Client: The target is a bAvd-like domain-containing protein from a Patescibacteria group bacterium, and the binder is an antibody Fv with one heavy and one light chain.
Target sequence: MIDQLIIFQKIYDLYLYTHRMVARFPKAQRFLLSNALLKTNMEMIRLTVIANSKPDRRAEQKKISVNLDLFRVYVRVAKDVGFLSIKKYGVVAEKINEIGRLLNAWMRVSRL
Starting antibody, the first baseline: VH: QVQLQQSGAELSKPGASVKMSCKASGYTFTEYAIHWIKQRPGQGLEWIGYIFPEIGSTEYNQNFKDKATLTADKSSSTAYMELSSLTSEDSAVYYCARGSEYFAYWGQGTTLTVSS VL: DIQLTQSPSSLAVSAGDNVTMSCKSSQSLFDEDSQKNALAWYQQKPGQSPKLLIYWASERYSGVPDRFTGSGSGTDFTLTISRVQVEDLAIYYCHQYLDGDTFGGGTKLEIK

Backbone model:
């Protein structure tokens, strides 16, 4: 079941965190960057569900990796433009890195 | 196993500078912030600042902005703290710790003694 | 800047007693992004580095005995040690990580 997959739980939790985080971004630029962060995270959720439903999931896992890299870039943009403190950037970066390690482990295990 | 191994005890004179190290192992060094914490003999804990090694970004406690300089060497997985213009008030144990929020992993501490 | 006040500064109890110590913050420690209170408790035994006990006010770190309980929210936080053991001799520090990083002054626990 998708709920038993640890990487799904972490990606889902990251989405909830991100949803609250972007609500606190300053007014005028909030829409574009907030949308990018939420869209890439939602895509990772979608791809994880698809990957879990198939015996051959390598293509989906690679797409999750690409979206994780994009998400990291968007979080760095948020820091560079002053929407996130360096500390909050570090908090999100640690969550991203954990998901990356789980994804790499998922790609390596024999049940892939 | 995540480990933070700090450099050995330092004995320095007033007005000098000292640089101490925190070598990380058991994880990817660039993925986590390293914090530094001061503890004077018989006293509590005081936060100095942190560095996020991937991008070299730092933040300092206001009280340490002119005292401490934090750096990191990605190739050796080592964080450094340099203390300048030493006084007797700098005599303390200095810890490094990993994490952006709470600190689950601590180094063993480096004792600095500043005496004339 | 957020100040933390711990009380009492020291206490002595008999083995088997229950112990309660307080940490009070000058501001609410509720983190909107995490939906949790950004407070940790550390144990420092003589001659040792601090050891994490509790994070997010009430979450017990891996390997910490369940007789250590964190509670509280907003500005008022409590660490409770039930059935205190001789090895619990230590100084206990609270730490806020909502805005910067601040430690309380510590509570020294002695066993009679």
């Amino acid at each position: 079941m998708i709920d038993q997959l640890i990487i799904f739980q972490k990606i889902y939790d990251l989405y909830l965190y991100t949803h609250r985080m972007v609500a606190r971004f300053p007014k005028a630029q909030r829409f574009l960057l907030s949308n990018a962060l939420l869209k890439t995270n939602m895509e990772m959720i979608r791809l994880t569900v698809i990957a879990n439903s198939k015996p051959d999931r390598r293509a989906e896992q690679k797409k999750i990796s690409v979206n994780l890299d994009l998400f990291r870039v968007y979080v760095r943009v948020a820091k560079d433009v002053g929407f996130l403190s360096i500390k909050k950037y570090g908090v999100v970066a640690e969550k991203i890195n954990e998901i990356g390690r789980l994804l790499n482990a998922w790609m390596r295990v024999s049940r892939l | 196993q995540v480990q933070l191994q700090q450099s050995g005890a330092e004995l320095s004179k007033p007005g000098a500078s000292v640089k101490m190290s925190c070598k990380a192992s058991g994880y990817t060094f660039t993925e986590y912030a390293i914090h530094w914490i001061k503890q004077r003999p018989g006293q509590g804990l005081e936060w100095i600042g942190y560095i996020f090694p991937e991008i070299g970004s730092t933040e300092y406690n206001q009280n340490f902005k002119d005292k401490a300089t934090l750096t990191a060497d990605k190739s050796s997985s080592t964080a450094y703290m340099e203390l300048s213009s030493l006084t007797s008030e700098d005599s303390a144990v200095y810890y490094c710790a990993r994490g952006s929020e709470y600190f689950a992993y601590w180094g063993q501490g480096t004792t600095l003694t500043v005496s004339s | 800047d957020i100040q933390l006040t711990q009380s009492p500064s020291s206490l002595a109890v008999s083995a088997g007693d229950n112990v309660t110590m307080s940490c009070k913050s000058s501001q609410s420690l509720f983190d909107e992004d995490s939906q949790k209170n950004a407070l940790a408790w550390y144990q420092q035994k003589p001659g040792q580095s601090p050891k994490l006990l509790i994070y997010w006010a009430s979450e017990r770190y891996s390997g910490v005995p369940d007789r250590f309980t964190g509670s509280g929210s907003g500005t008022d936080f409590t660490l409770t040690i039930s059935r205190v053991q001789v090895e619990d001799l230590a100084i206990y520090y609270c730490h806020q990580y909502l805005d910067g990083d601040t430690f309380g002054g510590g509570t020294k626990l002695e066993i009679k």
Nobody has measured binding here; the structures and the effects of each change are all computed by a prediction model. Residues are numbered straight along each chain. The first design is light Glu32→Asp, in the first light-chain loop, where the backbone of Glu32 hydrogen-bonds to target Arg20. Would this change make the binder better?

Consultant: Probably not; it is predicted to look unchanged, so the baseline stays. Asp32 keeps the backbone hydrogen bond to Arg20. The likely reason is that the contact doesn't depend on the side chain, and the acid only gets shorter.

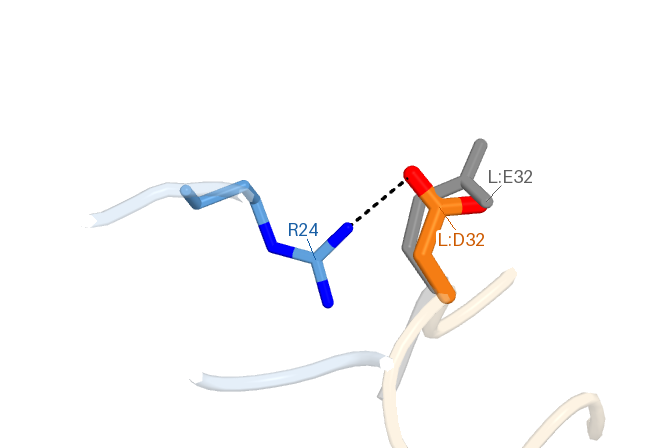
Light Glu32→Asp, with the old side chain in gray, the new one in orange and target Arg24 in blue. These views use one predicted model apiece and draw its polar contacts as dashes; the text counts only contacts that most of the models share.

Client: The next design pairs heavy Tyr32→Asp with light Tyr97→Asp. Heavy Tyr32, in the first heavy-chain loop, lies against target Glu94 and hydrogen-bonds to Arg101. Light Tyr97, in the third light-chain loop, holds target Lys87 through its backbone. Is the interaction with the target likely to be reinforced?

Consultant: No, it is likely undermined, and by a large margin in the predictions. The baseline stays. The model finds no dependable placement for either new residue, so there are no new contacts to read. One plausible factor is that heavy Asp32 brings a negative charge towards Glu94, but the two changes can't be separated.

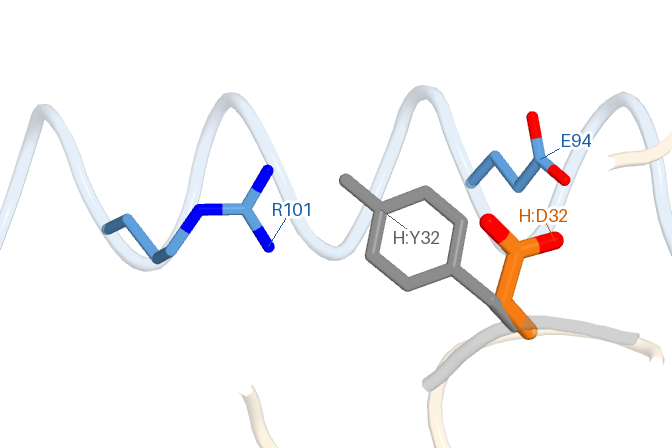
Heavy Tyr32→Asp, with target Glu94 and Arg101.

Client: Now heavy Tyr32→Phe together with light Glu32→Gln. The old heavy residue touches Glu94 and hydrogen-bonds to Arg101; the old light one has its backbone bond to Arg20. Is this design affinity-enhancing, affinity-reducing or neutral?

Consultant: Affinity-enhancing, by prediction, and it becomes the baseline with both changes. Heavy Phe32 rests against Glu94 and Arg101 without the tyrosine's hydrogen bond, while light Gln32 keeps the backbone bond to Arg20. Nearby, heavy Ile55 also reaches target Arg76. Removing a negative charge from the light chain near target arginines isn't an obvious gain, so the contacts don't show which change helps.

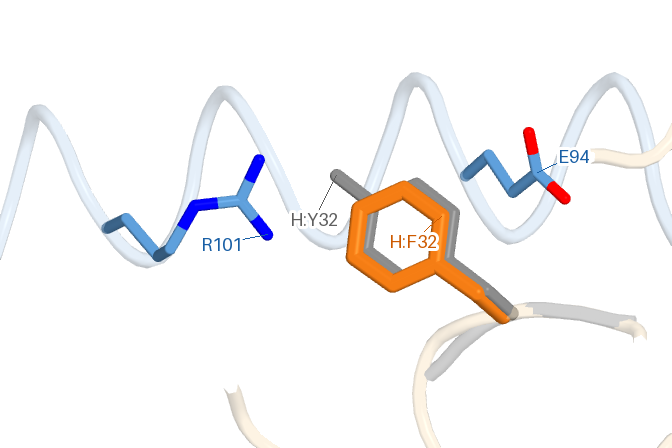
Heavy Tyr32→Phe, with target Glu94 and Arg101.

Client: Next is heavy Ser57→Asn, in the second heavy-chain loop. Ser57 sits against target Ile86. Does the change leave the binding affinity intact?

Consultant: No, the predicted affinity drops, and the baseline is kept. Asn57 still touches Ile86, but heavy Ile55 loses its contact with Arg76. Perhaps the larger, polar amide fits less well beside a greasy isoleucine.

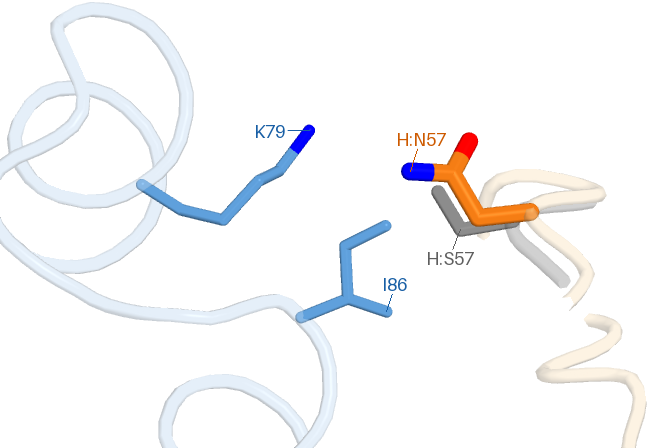
Heavy Ser57→Asn, with target Lys79 and Ile86.

Client: Heavy Phe52→Leu, in the same loop. In the baseline, Phe52 lies against target Tyr89 and Ala93. Does this change reduce the binder's affinity for the target?

Consultant: No, affinity is predicted to increase, so Leu52 joins the baseline. It touches Ile86, Tyr89 and Gly90 in place of the old pairing with Tyr89 and Ala93, and heavy Glu59 now also meets Ile86. The likely reason is that a smaller, aliphatic side chain suits the patch around Ile86. This change stands alone, so the gain belongs to it.

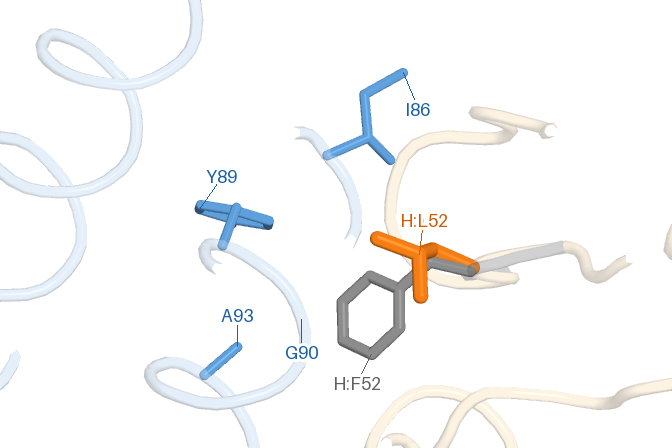
Heavy Phe52→Leu, with target Ile86, Tyr89, Gly90 and Ala93.

Client: Back to the first heavy-chain loop, with heavy Phe32→Arg. Phe32 currently leans on target Glu94. Is this variant an improvement over the baseline?

Consultant: No, it's a step backward in the predictions, and Phe32 stays. Arg32 does form a salt bridge with Glu94, but it also brings its positive charge close to target Arg101. Heavy Ser100 loses its hydrogen bond to the backbone of Gly90 as well. The repulsion from Arg101 probably offsets what the new salt bridge offers.

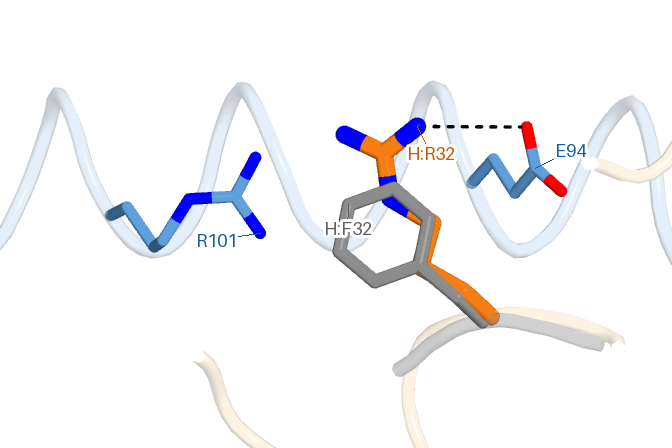
Heavy Phe32→Arg, with target Glu94 and Arg101.

Client: Two neighbors in the first light-chain loop come next: light Asp33→Tyr and light Ser34→Ala. Asp33 forms salt bridges with target Arg24 and Lys88, touches Tyr17 and Met21, and hydrogen-bonds to Arg20 through its backbone. Ser34 only grazes Tyr17 and Arg20. Would the pair make the binder better?

Consultant: Probably not; it is predicted to look worse, and the baseline stands. Tyr33 keeps the backbone bond and lies against Tyr17, Met21, Arg24 and Lys88, and light Gln32 gains a hydrogen bond to Arg24. Ala34 makes the same slight contacts as Ser34. The likely cost is the lost negative charge between two basic residues, though the changes are tested together.

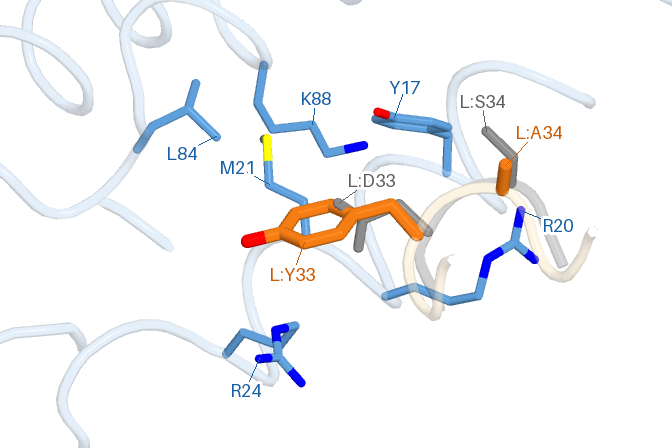
Light Asp33→Tyr and Ser34→Ala, with target Tyr17, Arg20, Met21, Arg24, Leu84 and Lys88.

Client: Heavy Leu52→Pro with light Tyr97→Arg. Leu52 covers target Ile86, Tyr89 and Gly90; the backbone of Tyr97 bonds to Lys87. Is the interaction likely to be reinforced?

Consultant: No, it is likely undermined, with a large predicted loss. The baseline is unchanged. Neither new residue can be placed reliably against the target. Proline's rigid backbone may disturb the heavy loop, and arginine adds positive charge near Lys87, but the design can't tell these apart.

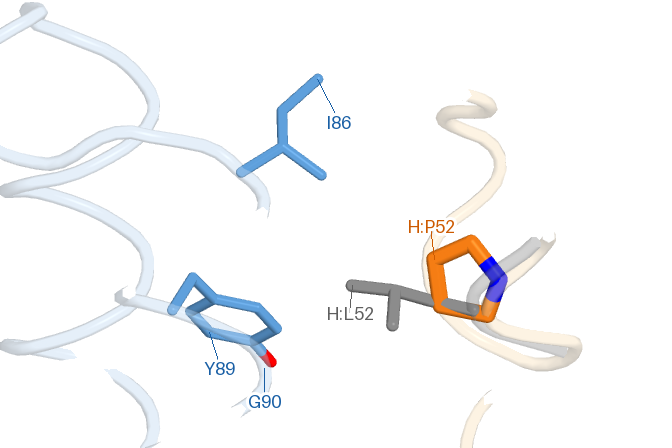
Heavy Leu52→Pro, with the variant laid onto the earlier design's pose and target Ile86, Tyr89 and Gly90 shown.

Client: Light Gln35→Leu, a single change in the first light-chain loop, where Gln35 rests on target Arg20. Is it affinity-enhancing, affinity-reducing or neutral?

Consultant: Neutral, by prediction, so the baseline keeps Gln35. Leu35 stays in contact with Arg20. The two side chains are similar in size, and the contact seems not to need the amide's polarity.

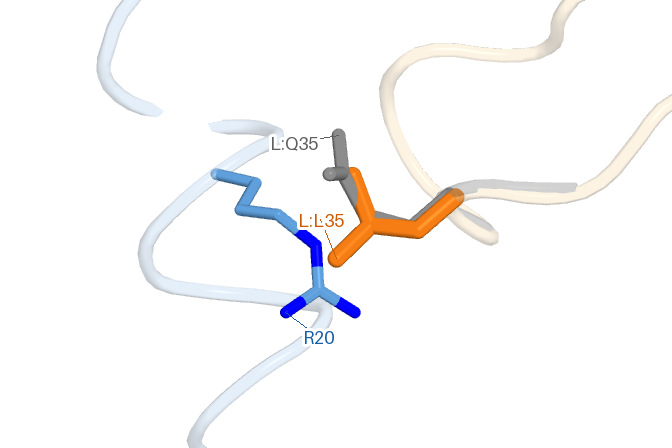
Light Gln35→Leu, with target Arg20.

Client: Light Ser34→Asp, this time with no partner. Ser34 makes only slight contact with Tyr17 and Arg20. Does the change leave affinity intact?

Consultant: Yes, the predicted affinity is intact, and the baseline stays. Asp34 lies against Tyr17 and forms a salt bridge with target Lys95. The contacts alone would suggest a gain, and they don't explain why none appears.

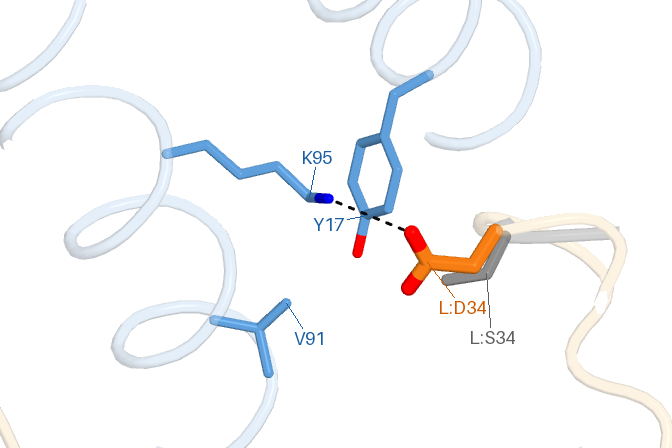
Light Ser34→Asp, with target Tyr17, Val91 and Lys95.

Client: Heavy Leu52→Trp, at the position that touches Ile86, Tyr89 and Gly90. Does it reduce the binder's affinity?

Consultant: Yes, affinity is predicted to decrease, so Leu52 remains. Trp52 covers Tyr89, Gly90, Ala93 and Glu94 but misses Ile86, and heavy Glu59 loses Ile86 too. The bulky ring probably can't settle where leucine does, and wider contact elsewhere doesn't make up for it.

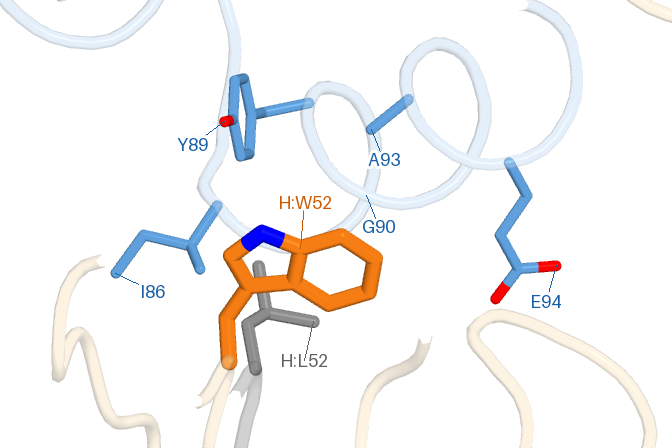
Heavy Leu52→Trp, with target Ile86, Tyr89, Gly90, Ala93 and Glu94.

Client: Heavy Ser100→Lys with light Gln35→Arg. Ser100, in the third heavy-chain loop, touches Val91 and Glu94, hydrogen-bonds to Glu94 through both backbone and side chain, and bonds to the backbone of Gly90. Gln35 rests on Arg20. Is this an improvement over the baseline?

Consultant: No, it's a large step backward in the predictions, and the baseline holds. No trustworthy position emerges for either new side chain. Arg35 would put like charge near Arg20, while Lys100 is far bulkier than serine; either could contribute, and the design doesn't separate them.

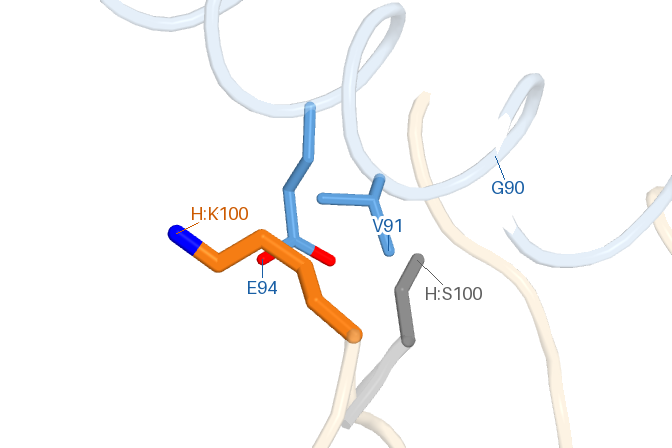
Heavy Ser100→Lys, with the variant laid onto the earlier design's pose and target Gly90, Val91 and Glu94 shown.

Client: Heavy Leu52→Phe with light Tyr97→His. Leu52 touches Ile86, Tyr89 and Gly90, and Tyr97 holds Lys87 through its backbone. Would this make the binder better?

Consultant: Probably not; it is predicted to look worse, and the baseline stays. Phe52 moves onto Tyr89, Gly90 and Ala93, and Ile86 loses both this residue and heavy Glu59. His97 keeps the backbone bond, and heavy Ala33 gains one to Glu94. Losing the aliphatic fit at Ile86 is the likelier cause, but histidine's share is unknown.

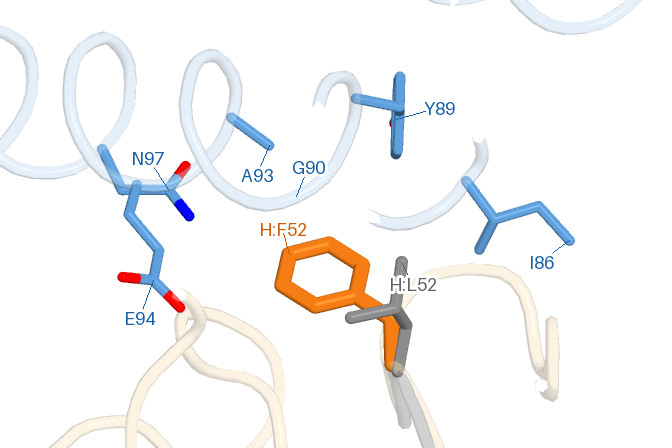
Heavy Leu52→Phe, with target Ile86, Tyr89, Gly90, Ala93, Glu94 and Asn97.

Client: Three changes now: heavy Tyr50→Leu, heavy Glu54→Asp and light Asp31→Arg. Tyr50 touches Ile86 and Lys87 and hydrogen-bonds to the backbone of Lys87. Glu54 has slight contact with Arg72 and Tyr89. Light Asp31 forms a salt bridge with Lys88. Is the interaction likely to be reinforced?

Consultant: No, it is likely undermined, again with a large predicted loss, so none of the three is kept. Leu50 touches only Lys87, heavy Asp54 has no lasting contact, and light Arg31 sits near target Arg20. Heavy Ile55 and Ser100 also lose contacts, to Arg76 and the Gly90 backbone. Swapping an acid for a base beside a basic surface is a likely part of the harm, but the shares can't be divided.

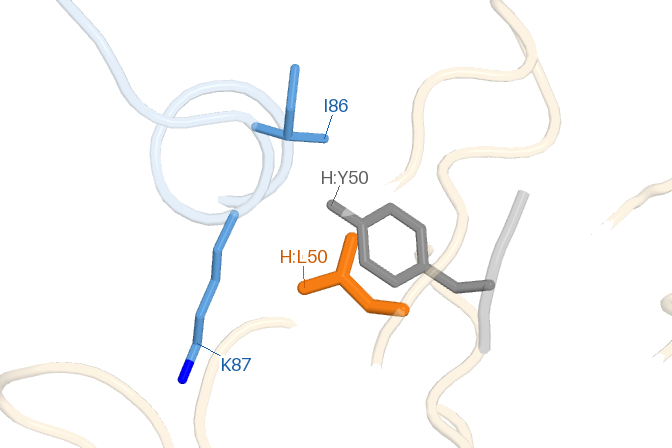
Heavy Tyr50→Leu, with target Ile86 and Lys87.

Client: Heavy Phe32→Tyr, light Gln32→Glu and light Ser34→Asp. The first two restore starting residues. Phe32 leans on Glu94, light Gln32 lies loosely near Arg20 and Arg24, and Ser34 lightly meets Tyr17 and Arg20. Is the trio affinity-enhancing, affinity-reducing or neutral?

Consultant: Neutral, by prediction, and the baseline is kept. Tyr32 regains its hydrogen bond to Arg101 while still touching Glu94, light Glu32 stays loosely placed, and Asp34 again pairs with Lys95. Any small gains and losses may cancel; the contacts don't settle it. The result also leaves the advantage of heavy Phe32 and light Gln32 less certain.

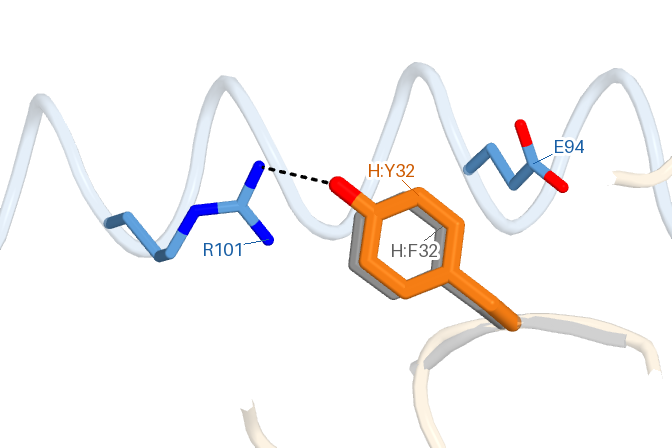
Heavy Phe32→Tyr, with target Glu94 and Arg101.

Client: Heavy Glu54→Asp, light Gln35→Leu and light Gly100→Leu. Glu54 has its slight contact with Arg72 and Tyr89, Gln35 rests on Arg20, and Gly100, in the third light-chain loop, holds Lys87 through its backbone. Does this leave affinity intact?

Consultant: No, affinity is predicted to increase, and all three changes enter the baseline. Asp54 hydrogen-bonds to Tyr89, Leu35 still touches Arg20, and Leu100 keeps the backbone bond to Lys87. The new Tyr89 bond may help. Light Gln35→Leu is neutral alone, but the shares of the other two remain open.

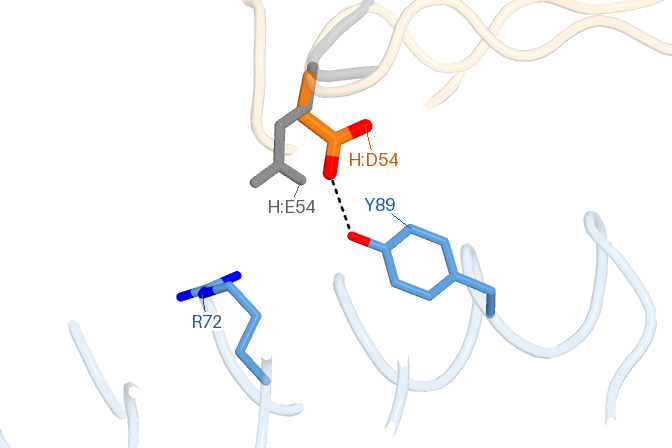
Heavy Glu54→Asp, with target Arg72 and Tyr89.

Client: Which design is the overall best, then?

Consultant: This one, predicted to be far better than the start. It carries heavy Phe32, Leu52 and Asp54, and light Gln32, Leu35 and Leu100.
Final antibody: VH: QVQLQQSGAELSKPGASVKMSCKASGYTFTEFAIHWIKQRPGQGLEWIGYILPDIGSTEYNQNFKDKATLTADKSSSTAYMELSSLTSEDSAVYYCARGSEYFAYWGQGTTLTVSS VL: DIQLTQSPSSLAVSAGDNVTMSCKSSQSLFDQDSLKNALAWYQQKPGQSPKLLIYWASERYSGVPDRFTGSGSGTDFTLTISRVQVEDLAIYYCHQYLDLDTFGGGTKLEIK

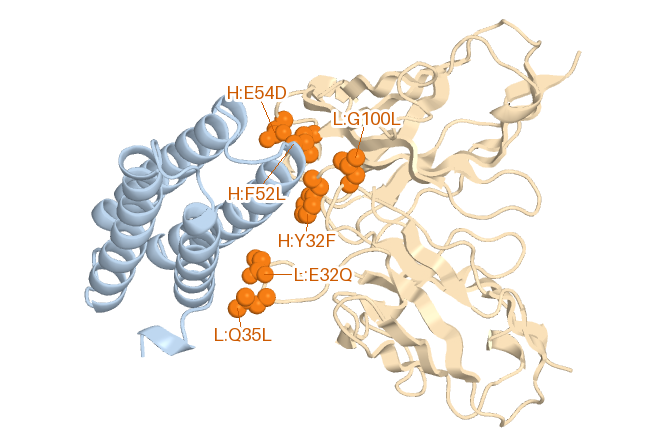
The whole final complex, with the target in pale blue, the binder in pale orange and the side chains that differ from the start as orange spheres.

Client: What does this target want from a binder?

Consultant: The predictions favor a greasy center framed by acids. The clearest lesson is heavy 52: use leucine, which reaches Ile86, Tyr89 and Gly90. Phenylalanine and tryptophan drift off Ile86, and proline appears only in a design that fares far worse.

At heavy 32, keep an uncharged aromatic. Glu94 and Arg101 lie close together, so either charge risks meeting its like. Phenylalanine versus tyrosine is unsettled. Heavy 57 favors small serine over asparagine. Keep heavy Tyr50 on Ile86 and Lys87, and small, polar Ser100 by Gly90 and Glu94, though both were replaced only alongside other changes.

The target's basic residues call for acids. Light Asp31 and Asp33 answer Lys88, and Asp33 also Arg24; their replacements do worse, but always in company. Heavy Glu31 pairs with Arg101 and light Asp101 with Lys87. Those two are untested, so keeping them is the cautious choice. Avoid adding positive charge beside Arg20, Lys87 or Lys88.

Light 32, 34 and 35 are more forgiving: the modest single swaps tried there change little. Light 97 and 100 hold Lys87 through their backbones. Tyrosine is the safer choice at 97, since every design replacing it does worse, always with a heavy-chain change too. Leucine at light 100 and aspartate at heavy 54 belong to the best design, but their separate worth is unproven.